Minibinder variants against a GIY-YIG domain-containing protein

The target was a GIY-YIG domain-containing protein from Pseudomonadota.

Target sequence: MKISAAQGGFVYIMASDRNGTLYVGVTSNLPQRVAQHREELLDGFTKKYAVHLLVYFEACPDMESAIQREKALKKWRREWKLKLIEEKNPYWRDLYNDLFE

Starting binder: PPLNLTYKQIRKLAALYATRLHDAEIARIGPGNADDDDEAQIYGEFYDKHFDAIMADPDAAVNEADLEKIQ

Predicted structure:
Amino acid sequence: MKISAAQGGFVYIMASDRNGTLYVGVTSNLPQRVAQHREELLDGFTKKYAVHLLVYFEACPDMESAIQREKALKKWRREWKLKLIEEKNPYWRDLYNDLFE
Amino acid sequence: PPLNLTYKQIRKLAALYATRLHDAEIARIGPGNADDDDEAQIYGEFYDKHFDAIMADPDAAVNEADLEKIQ
Repeated sequence: MKISAAQGGFVYIMASDRNGTLYVGVTSNLPQRVAQHREELLDGFTKKYAVHLLVYFEACPDMESAIQREKALKKWRREWKLKLIEEKNPYWRDLYNDLFE
Repeated sequence: PPLNLTYKQIRKLAALYATRLHDAEIARIGPGNADDDDEAQIYGEFYDKHFDAIMADPDAAVNEADLEKIQ
């Protein structure tokens, strides 16, 4: 089946901790994808690469533009990604619960 | 006969396949040429892709022999 939401997409950044290891992703269903990353901590296979904090996200008009944004962010230097995160989330709060408001 | 997988099995299979592909990719590019962010990015993309594929069609995405490996 197609994207569950008939509209946009999301680009997001997960982190292992404040100023930790970063993962840039794209999805049409942000709450589900973030829950999936958080559940990885339960499996034992992935502890080395576990990124469980949602520290940044942005909505894009469609999945195509979200994919292009995600590709661009993946090429950014780490310090540019840190600045992007801290611009709106200076204390590296886990934004997961904000998705349900 | 069709596979009937639990969510826990799907997560473990996705992790298994992601680990194999991640290790192969790190070996290809050279372990000293990937930092922590690179490794997390490579692994996470394989994991997300396999998780989605298994959810959509487990019979196409899963090798039944691997079920023994995720006990």

All structures and binding effects were computed rather than measured, and may be mistaken.

1. The starting binder received tyrosine in place of Glu39 and serine in place of Ala40, both in its second helix. Glu39 had hydrogen-bonded to and rested against target Tyr49, while Ala40 only grazed the target. Predicted affinity was lower. No reliable pose emerged, though losing the Tyr49 bond may have contributed.

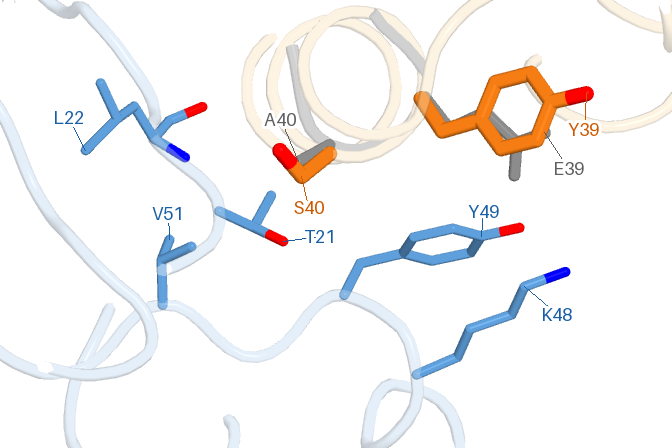
Tyrosine and serine in place of binder Glu39 and Ala40, overlaid on the earlier pose, with old side chains gray, new ones orange and target residues including Tyr49 blue. Only one of the repeated predictions is pictured each time, with dashes for its possible hydrogen bonds; the text follows the consensus of the predictions, so the two can differ.

2. Tyrosine went in place of binder Gln41, which lay against target Tyr23, Val24 and Lys74 and hydrogen-bonded to the Val24 backbone. Predicted binding was much weaker. The pose was uncertain, but a bulky ring probably could not reproduce the amide's backbone bond.

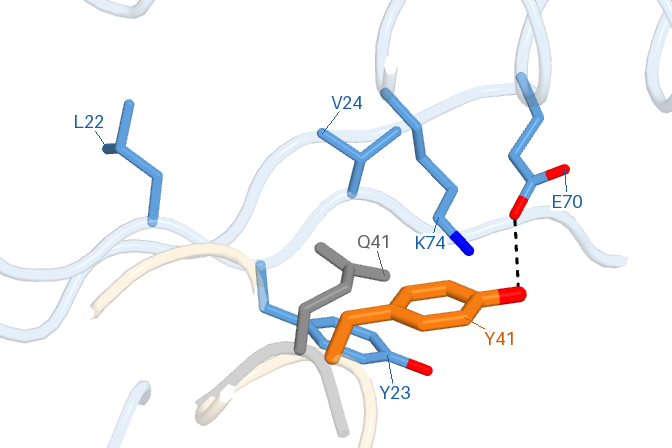
Tyrosine in place of binder Gln41, with target Tyr23, Val24 and Lys74.

3. This design had tryptophan in place of binder Ala40, which brushed target Thr21, Leu22, Tyr23 and Tyr49. The substitution was expected to hurt binding. Its contacts could not be established, though the space may have been too tight for tryptophan.

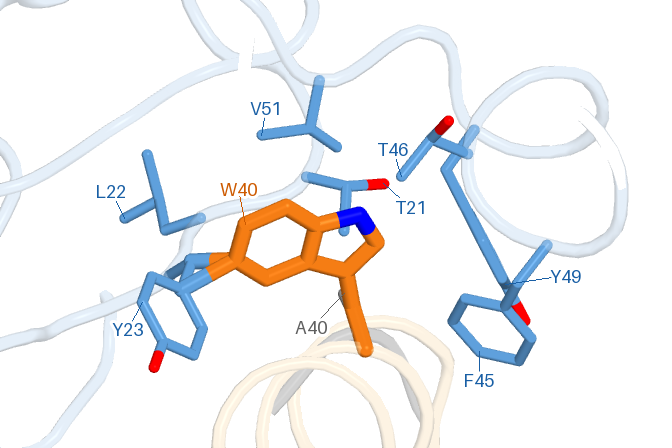
Tryptophan in place of binder Ala40, with target Thr21, Tyr23 and Tyr49.

4. The binder took phenylalanine in place of Asp37 and valine in place of Gln41. Asp37 had formed a salt bridge with target Arg78 and a hydrogen bond to the Leu22 backbone, on the strand that Gln41 also held. Predicted affinity was far lower. There was no dependable pose, plausibly because neither nonpolar side chain could hydrogen-bond to that strand.

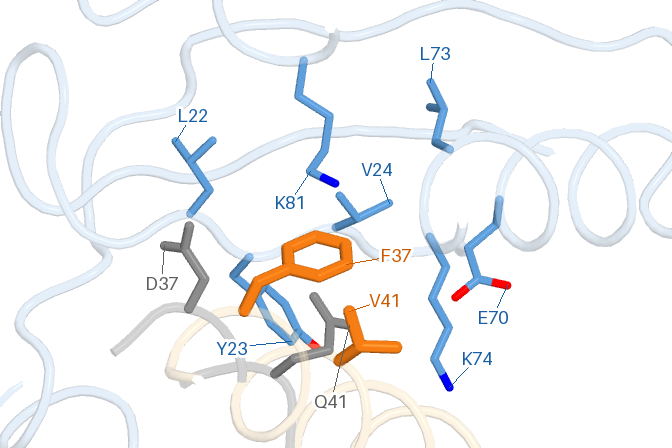
Phenylalanine and valine in place of binder Asp37 and Gln41, with target Leu22 and Val24.

5. Next came asparagine in place of binder Tyr43 and arginine in place of Asp48. Tyr43 had rested on target Thr46 and Tyr49, while Asp48 paired with target Arg33 and hydrogen-bonded to Tyr23 and Gln36. The modelled interaction got much weaker. Without a trustworthy pose, lost aromatic packing and repulsion from Arg33 both remained possible causes.

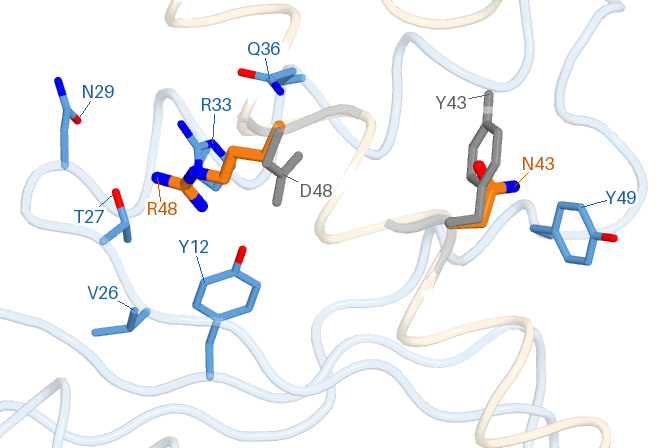
Asparagine and arginine in place of binder Tyr43 and Asp48, overlaid on the earlier pose, with target Arg33 and Tyr49.

6. Lysine went in place of Arg11, in the binder's first helix, and arginine in place of Gln41. The old residues had bonded to target Asp43 and the Val24 backbone, respectively. The pair was predicted to impair binding severely. The binder could not be placed reliably, and losing the glutamine was one likely factor.

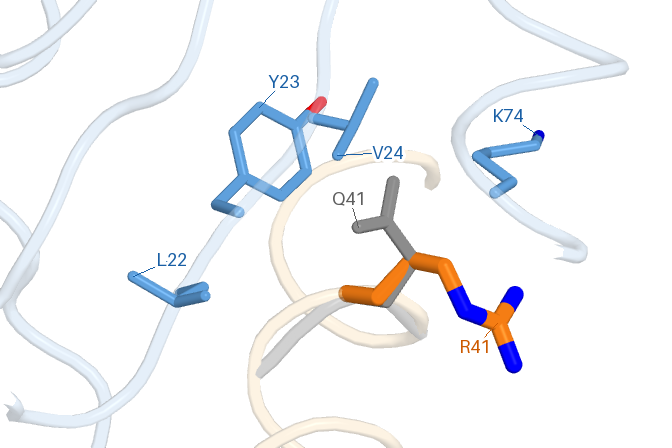
Arginine in place of binder Gln41, overlaid on the earlier pose, with target Val24 and Lys74.

7. This design combined glutamine in place of binder Asp36, which skimmed target Thr21, with phenylalanine in place of Gln41, the partner of target Val24. Predicted binding was far weaker. Contacts were unresolved, but the result resembled that of tyrosine alone at position 41.

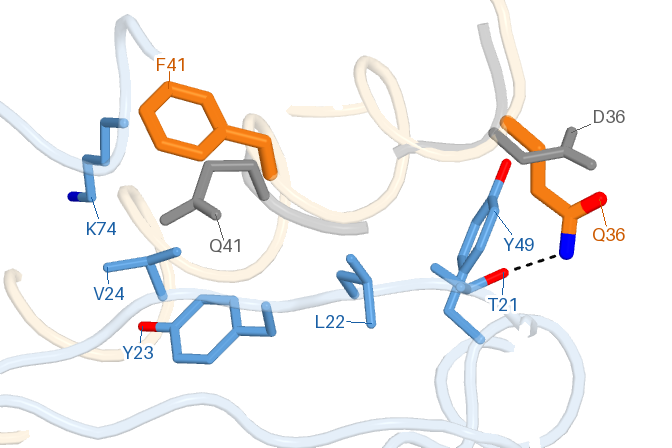
Glutamine and phenylalanine in place of binder Asp36 and Gln41, with target Thr21 and Val24.

8. Serine was tried in place of binder Gln41, which touched target Tyr23, Val24 and Lys74. Predicted affinity was lower, though by less than with tyrosine. The pose was unclear; serine may have avoided crowding while falling short of the target backbone.

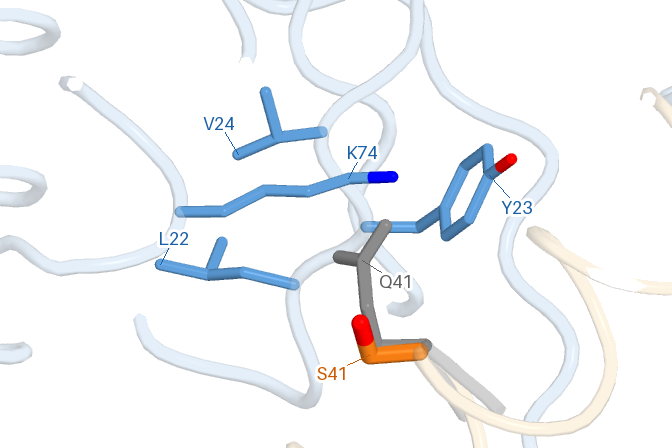
Serine in place of binder Gln41, with target Tyr23, Val24 and Lys74.

9. Tryptophan in place of Asp37 and isoleucine in place of Gln41 changed the binder residues bonded to the backbone of target Leu22 and Val24. Together they were expected to hurt binding greatly. No convincing pose was found, and as in design 4, hydrophobic bulk seemed a poor exchange for hydrogen bonds.

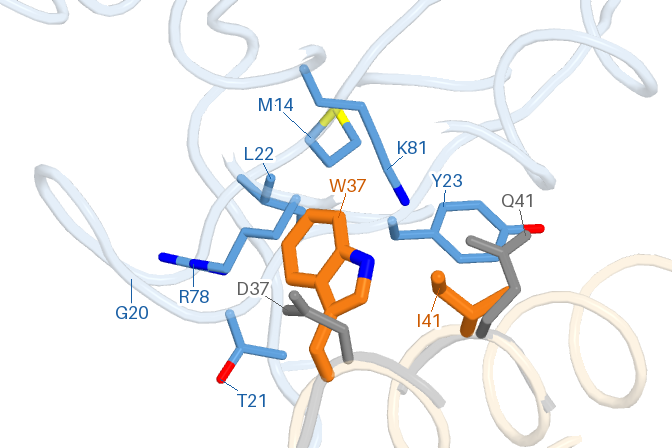
Tryptophan and isoleucine in place of binder Asp37 and Gln41, overlaid on the earlier pose, with target Leu22 and Arg78.

10. The only substitution was serine in place of binder Tyr43, whose ring lay against target Thr46 and Tyr49. The modelled interaction became far weaker. Although the new geometry was uncertain, serine was presumably too small to cover that surface.

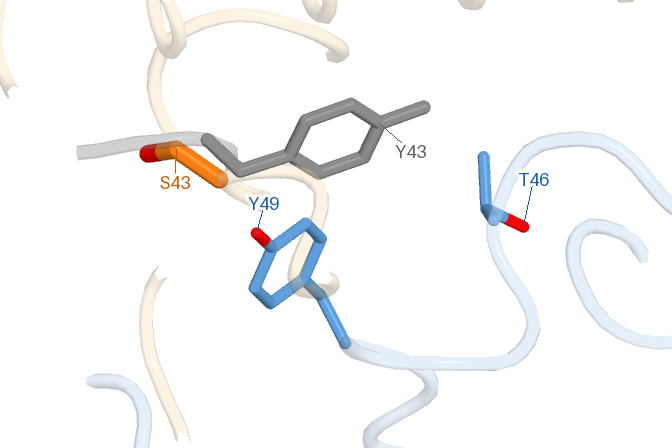
Serine in place of binder Tyr43, overlaid on the earlier pose, with target Thr46 and Tyr49.

11. The binder received glycine in place of Asp36, which grazed target Thr21, and phenylalanine in place of Tyr47, which leaned on target Glu40. Predicted affinity was essentially unchanged, and the starting binder remained the best design so far. Gly36 still grazed Thr21, and Phe47 lightly touched target Gln36 and Glu40. Neither the lost carboxylate nor the hydroxyl appeared essential here.

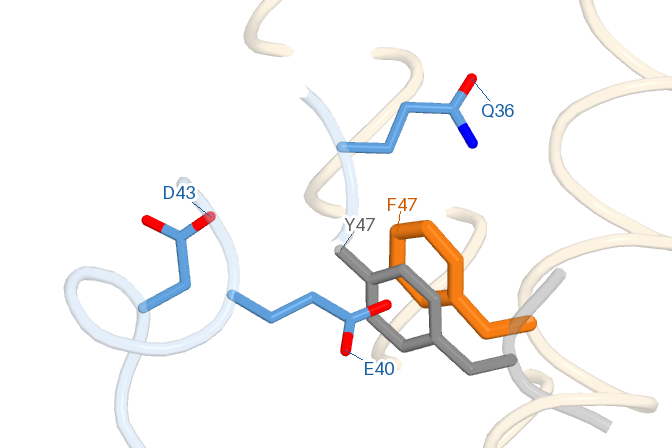
Phenylalanine in place of binder Tyr47, with target Gln36, Glu40 and Asp43.

12. Arginine went in place of binder Asp37, the partner of target Leu22 and Arg78, and phenylalanine in place of Asp48, which bonded to target Tyr23, Arg33 and Gln36 but sat near the like-charged Glu40. Predicted binding was much stronger, making this the best design so far. Phe48 packed against target Arg33, Gln36 and His37, while Arg37 lay against Arg78 despite their shared charge. Binder Tyr7 gained contact with target Glu39, and binder Arg11 and Tyr47 bonded to target Glu40, though Gln41 lost some packing. Ring packing and relief of repulsion at position 48 offered a likely explanation, but this design did not separate the substitutions.

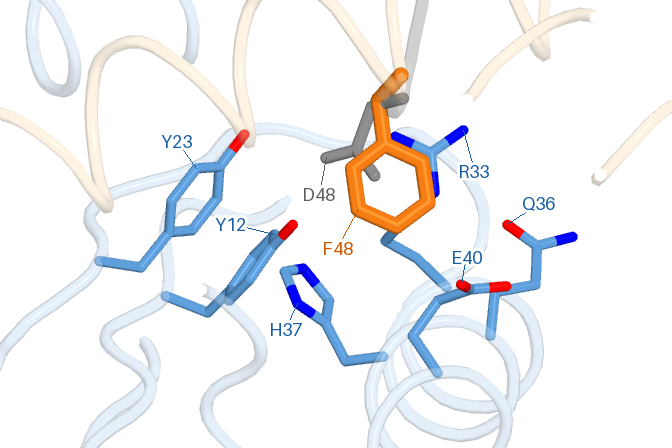
Phenylalanine in place of binder Asp48, with target Arg33, Gln36, His37 and Glu40.

13. Design 12 was given aspartate in place of Glu45 and leucine in place of Phe51. Glu45 had paired with target Lys74 near Glu70, and Phe51 had rested on target Gln36. Predicted affinity was higher, and both substitutions were carried forward. Asp45 kept the salt bridge and hydrogen-bonded to target Tyr23, which lost its bond to the binder's Gly44 backbone. Leu51 still touched Gln36, binder Gln41 regained Lys74, and binder Arg11 paired with target Glu39. The shorter acid may have fitted better, although leucine could also have contributed.

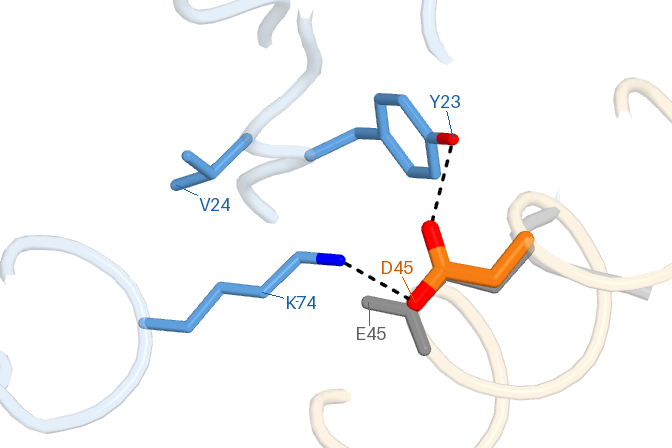
Aspartate in place of binder Glu45, with target Tyr23, Val24 and Lys74.

14. Glutamate went in place of binder Arg11, which formed salt bridges with target Glu39, Glu40 and Asp43, and methionine in place of Gln41, still bonded to target Val24. The pair was predicted to impair binding sharply. Met41 kept the packing but not the backbone bond. Glu11 sat near target Glu39, which lost contact with binder Tyr7. Charge repulsion and the missing hydrogen bonds were both plausible causes.

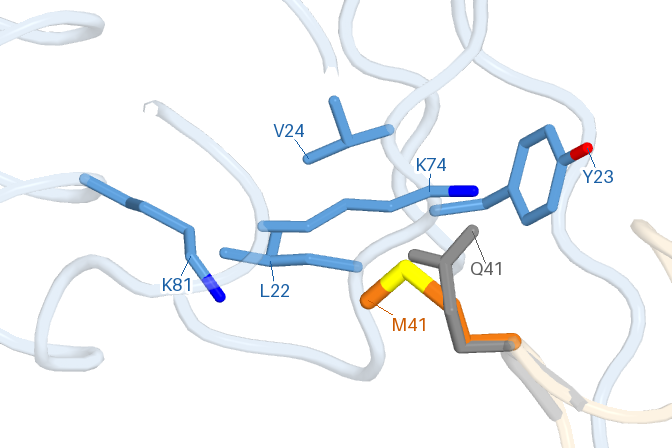
Methionine in place of binder Gln41, with target Tyr23, Val24 and Lys74.

15. Phenylalanine was put in place of binder Asp45, which bonded to target Tyr23 and Lys74. Predicted binding was weaker than for design 13. The ring only brushed Tyr23, and the returning bond from the binder's Gly44 backbone apparently did not make up for the acid's lost interactions.

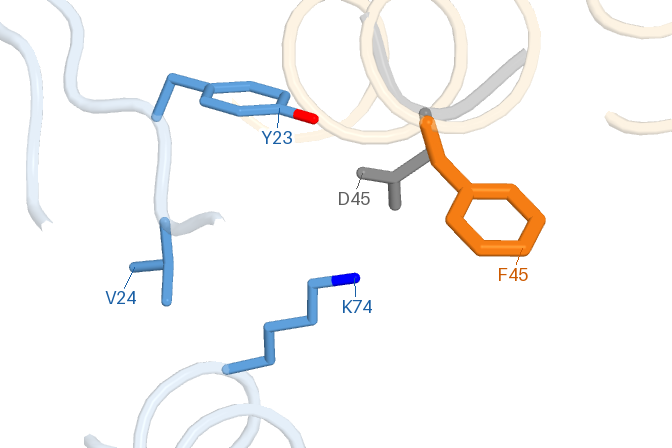
Phenylalanine in place of binder Asp45, with target Tyr23, Val24 and Lys74.

16. This design had aspartate, the starting residue, in place of binder Arg37, which lay against target Arg78. The modelled interaction got stronger, and this replaced design 13 as the best design so far. Asp37 recovered the Arg78 salt bridge and the bond to the target's Leu22 backbone, while binder Arg11 lost its bridges to target Glu39 and Glu40. An acid seemed to suit this site, suggesting that Phe48 had driven the gain in design 12.

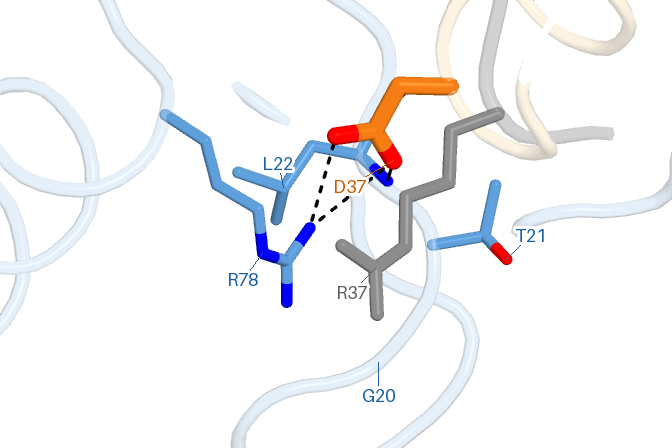
Aspartate in place of binder Arg37, with target Leu22 and Arg78.

17. The binder took alanine in place of its Glu39, which paired with target Lys48 and touched Tyr49, and proline in place of Leu51, which rested on target Gln36. Predicted affinity was far lower than for design 16. No reliable pose resulted; proline may have disrupted the second helix, and alanine could not form the salt bridge.

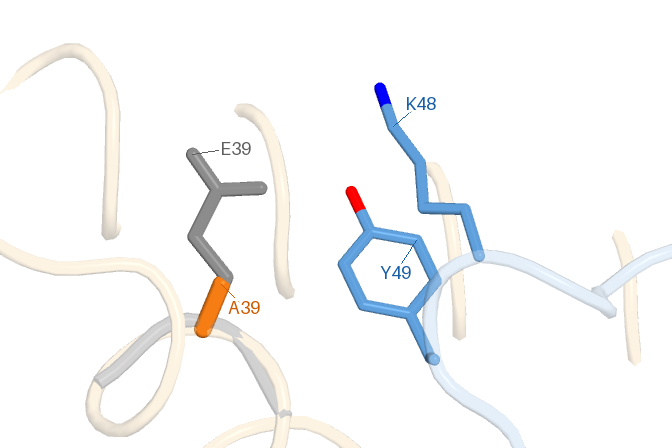
Alanine in place of binder Glu39, with target Lys48 and Tyr49.

18. Threonine went in place of binder Tyr7, which touched and hydrogen-bonded to target Glu39, and glutamine in place of Phe48, which covered target Arg33, Gln36 and His37. These substitutions were expected to hurt binding greatly. The new contacts were uncertain, and the loss of either ring could have been responsible.

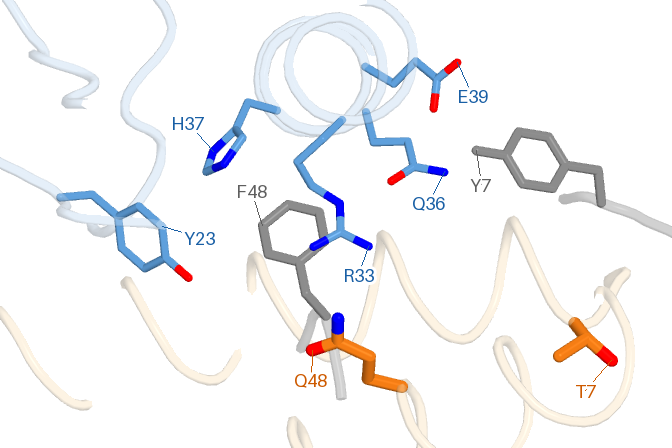
Threonine and glutamine in place of binder Tyr7 and Phe48, overlaid on the earlier pose, with target Arg33, His37 and Glu39.

Design 16 was the best overall, with much higher predicted affinity than the start and a confidently modelled interface. It carried aspartate in place of Glu45, phenylalanine in place of Asp48 and leucine in place of Phe51.

Final binder: PPLNLTYKQIRKLAALYATRLHDAEIARIGPGNADDDDEAQIYGDFYFKHLDAIMADPDAAVNEADLEKIQ

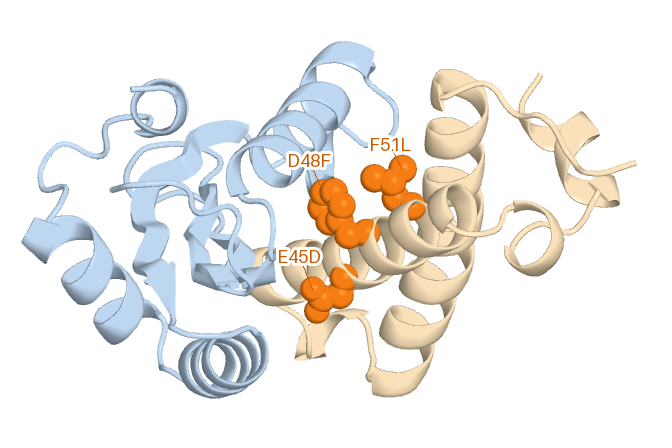
The final complex, with the target pale blue, the binder pale orange and side chains differing from the start as orange spheres.

The predictions favored a binder whose second helix combined polar anchors with aromatic packing. The anchors were aspartate at 37 for target Leu22 and Arg78, glutamine at 41 for the target's Val24 backbone, and an acid at 45 for target Lys74. The rings were tyrosine at 43 against target Thr46 and Tyr49, and phenylalanine at 48 against target Arg33, Gln36 and His37. Binder Tyr7, Arg11, Glu39 and Leu51 also looked worth keeping, on evidence from paired substitutions only. The predictions argued against replacing binder Gln41, shrinking Tyr43, or using a large ring at 40 or 45 or arginine at 37, and less certainly against an acid at 11 or proline at 51.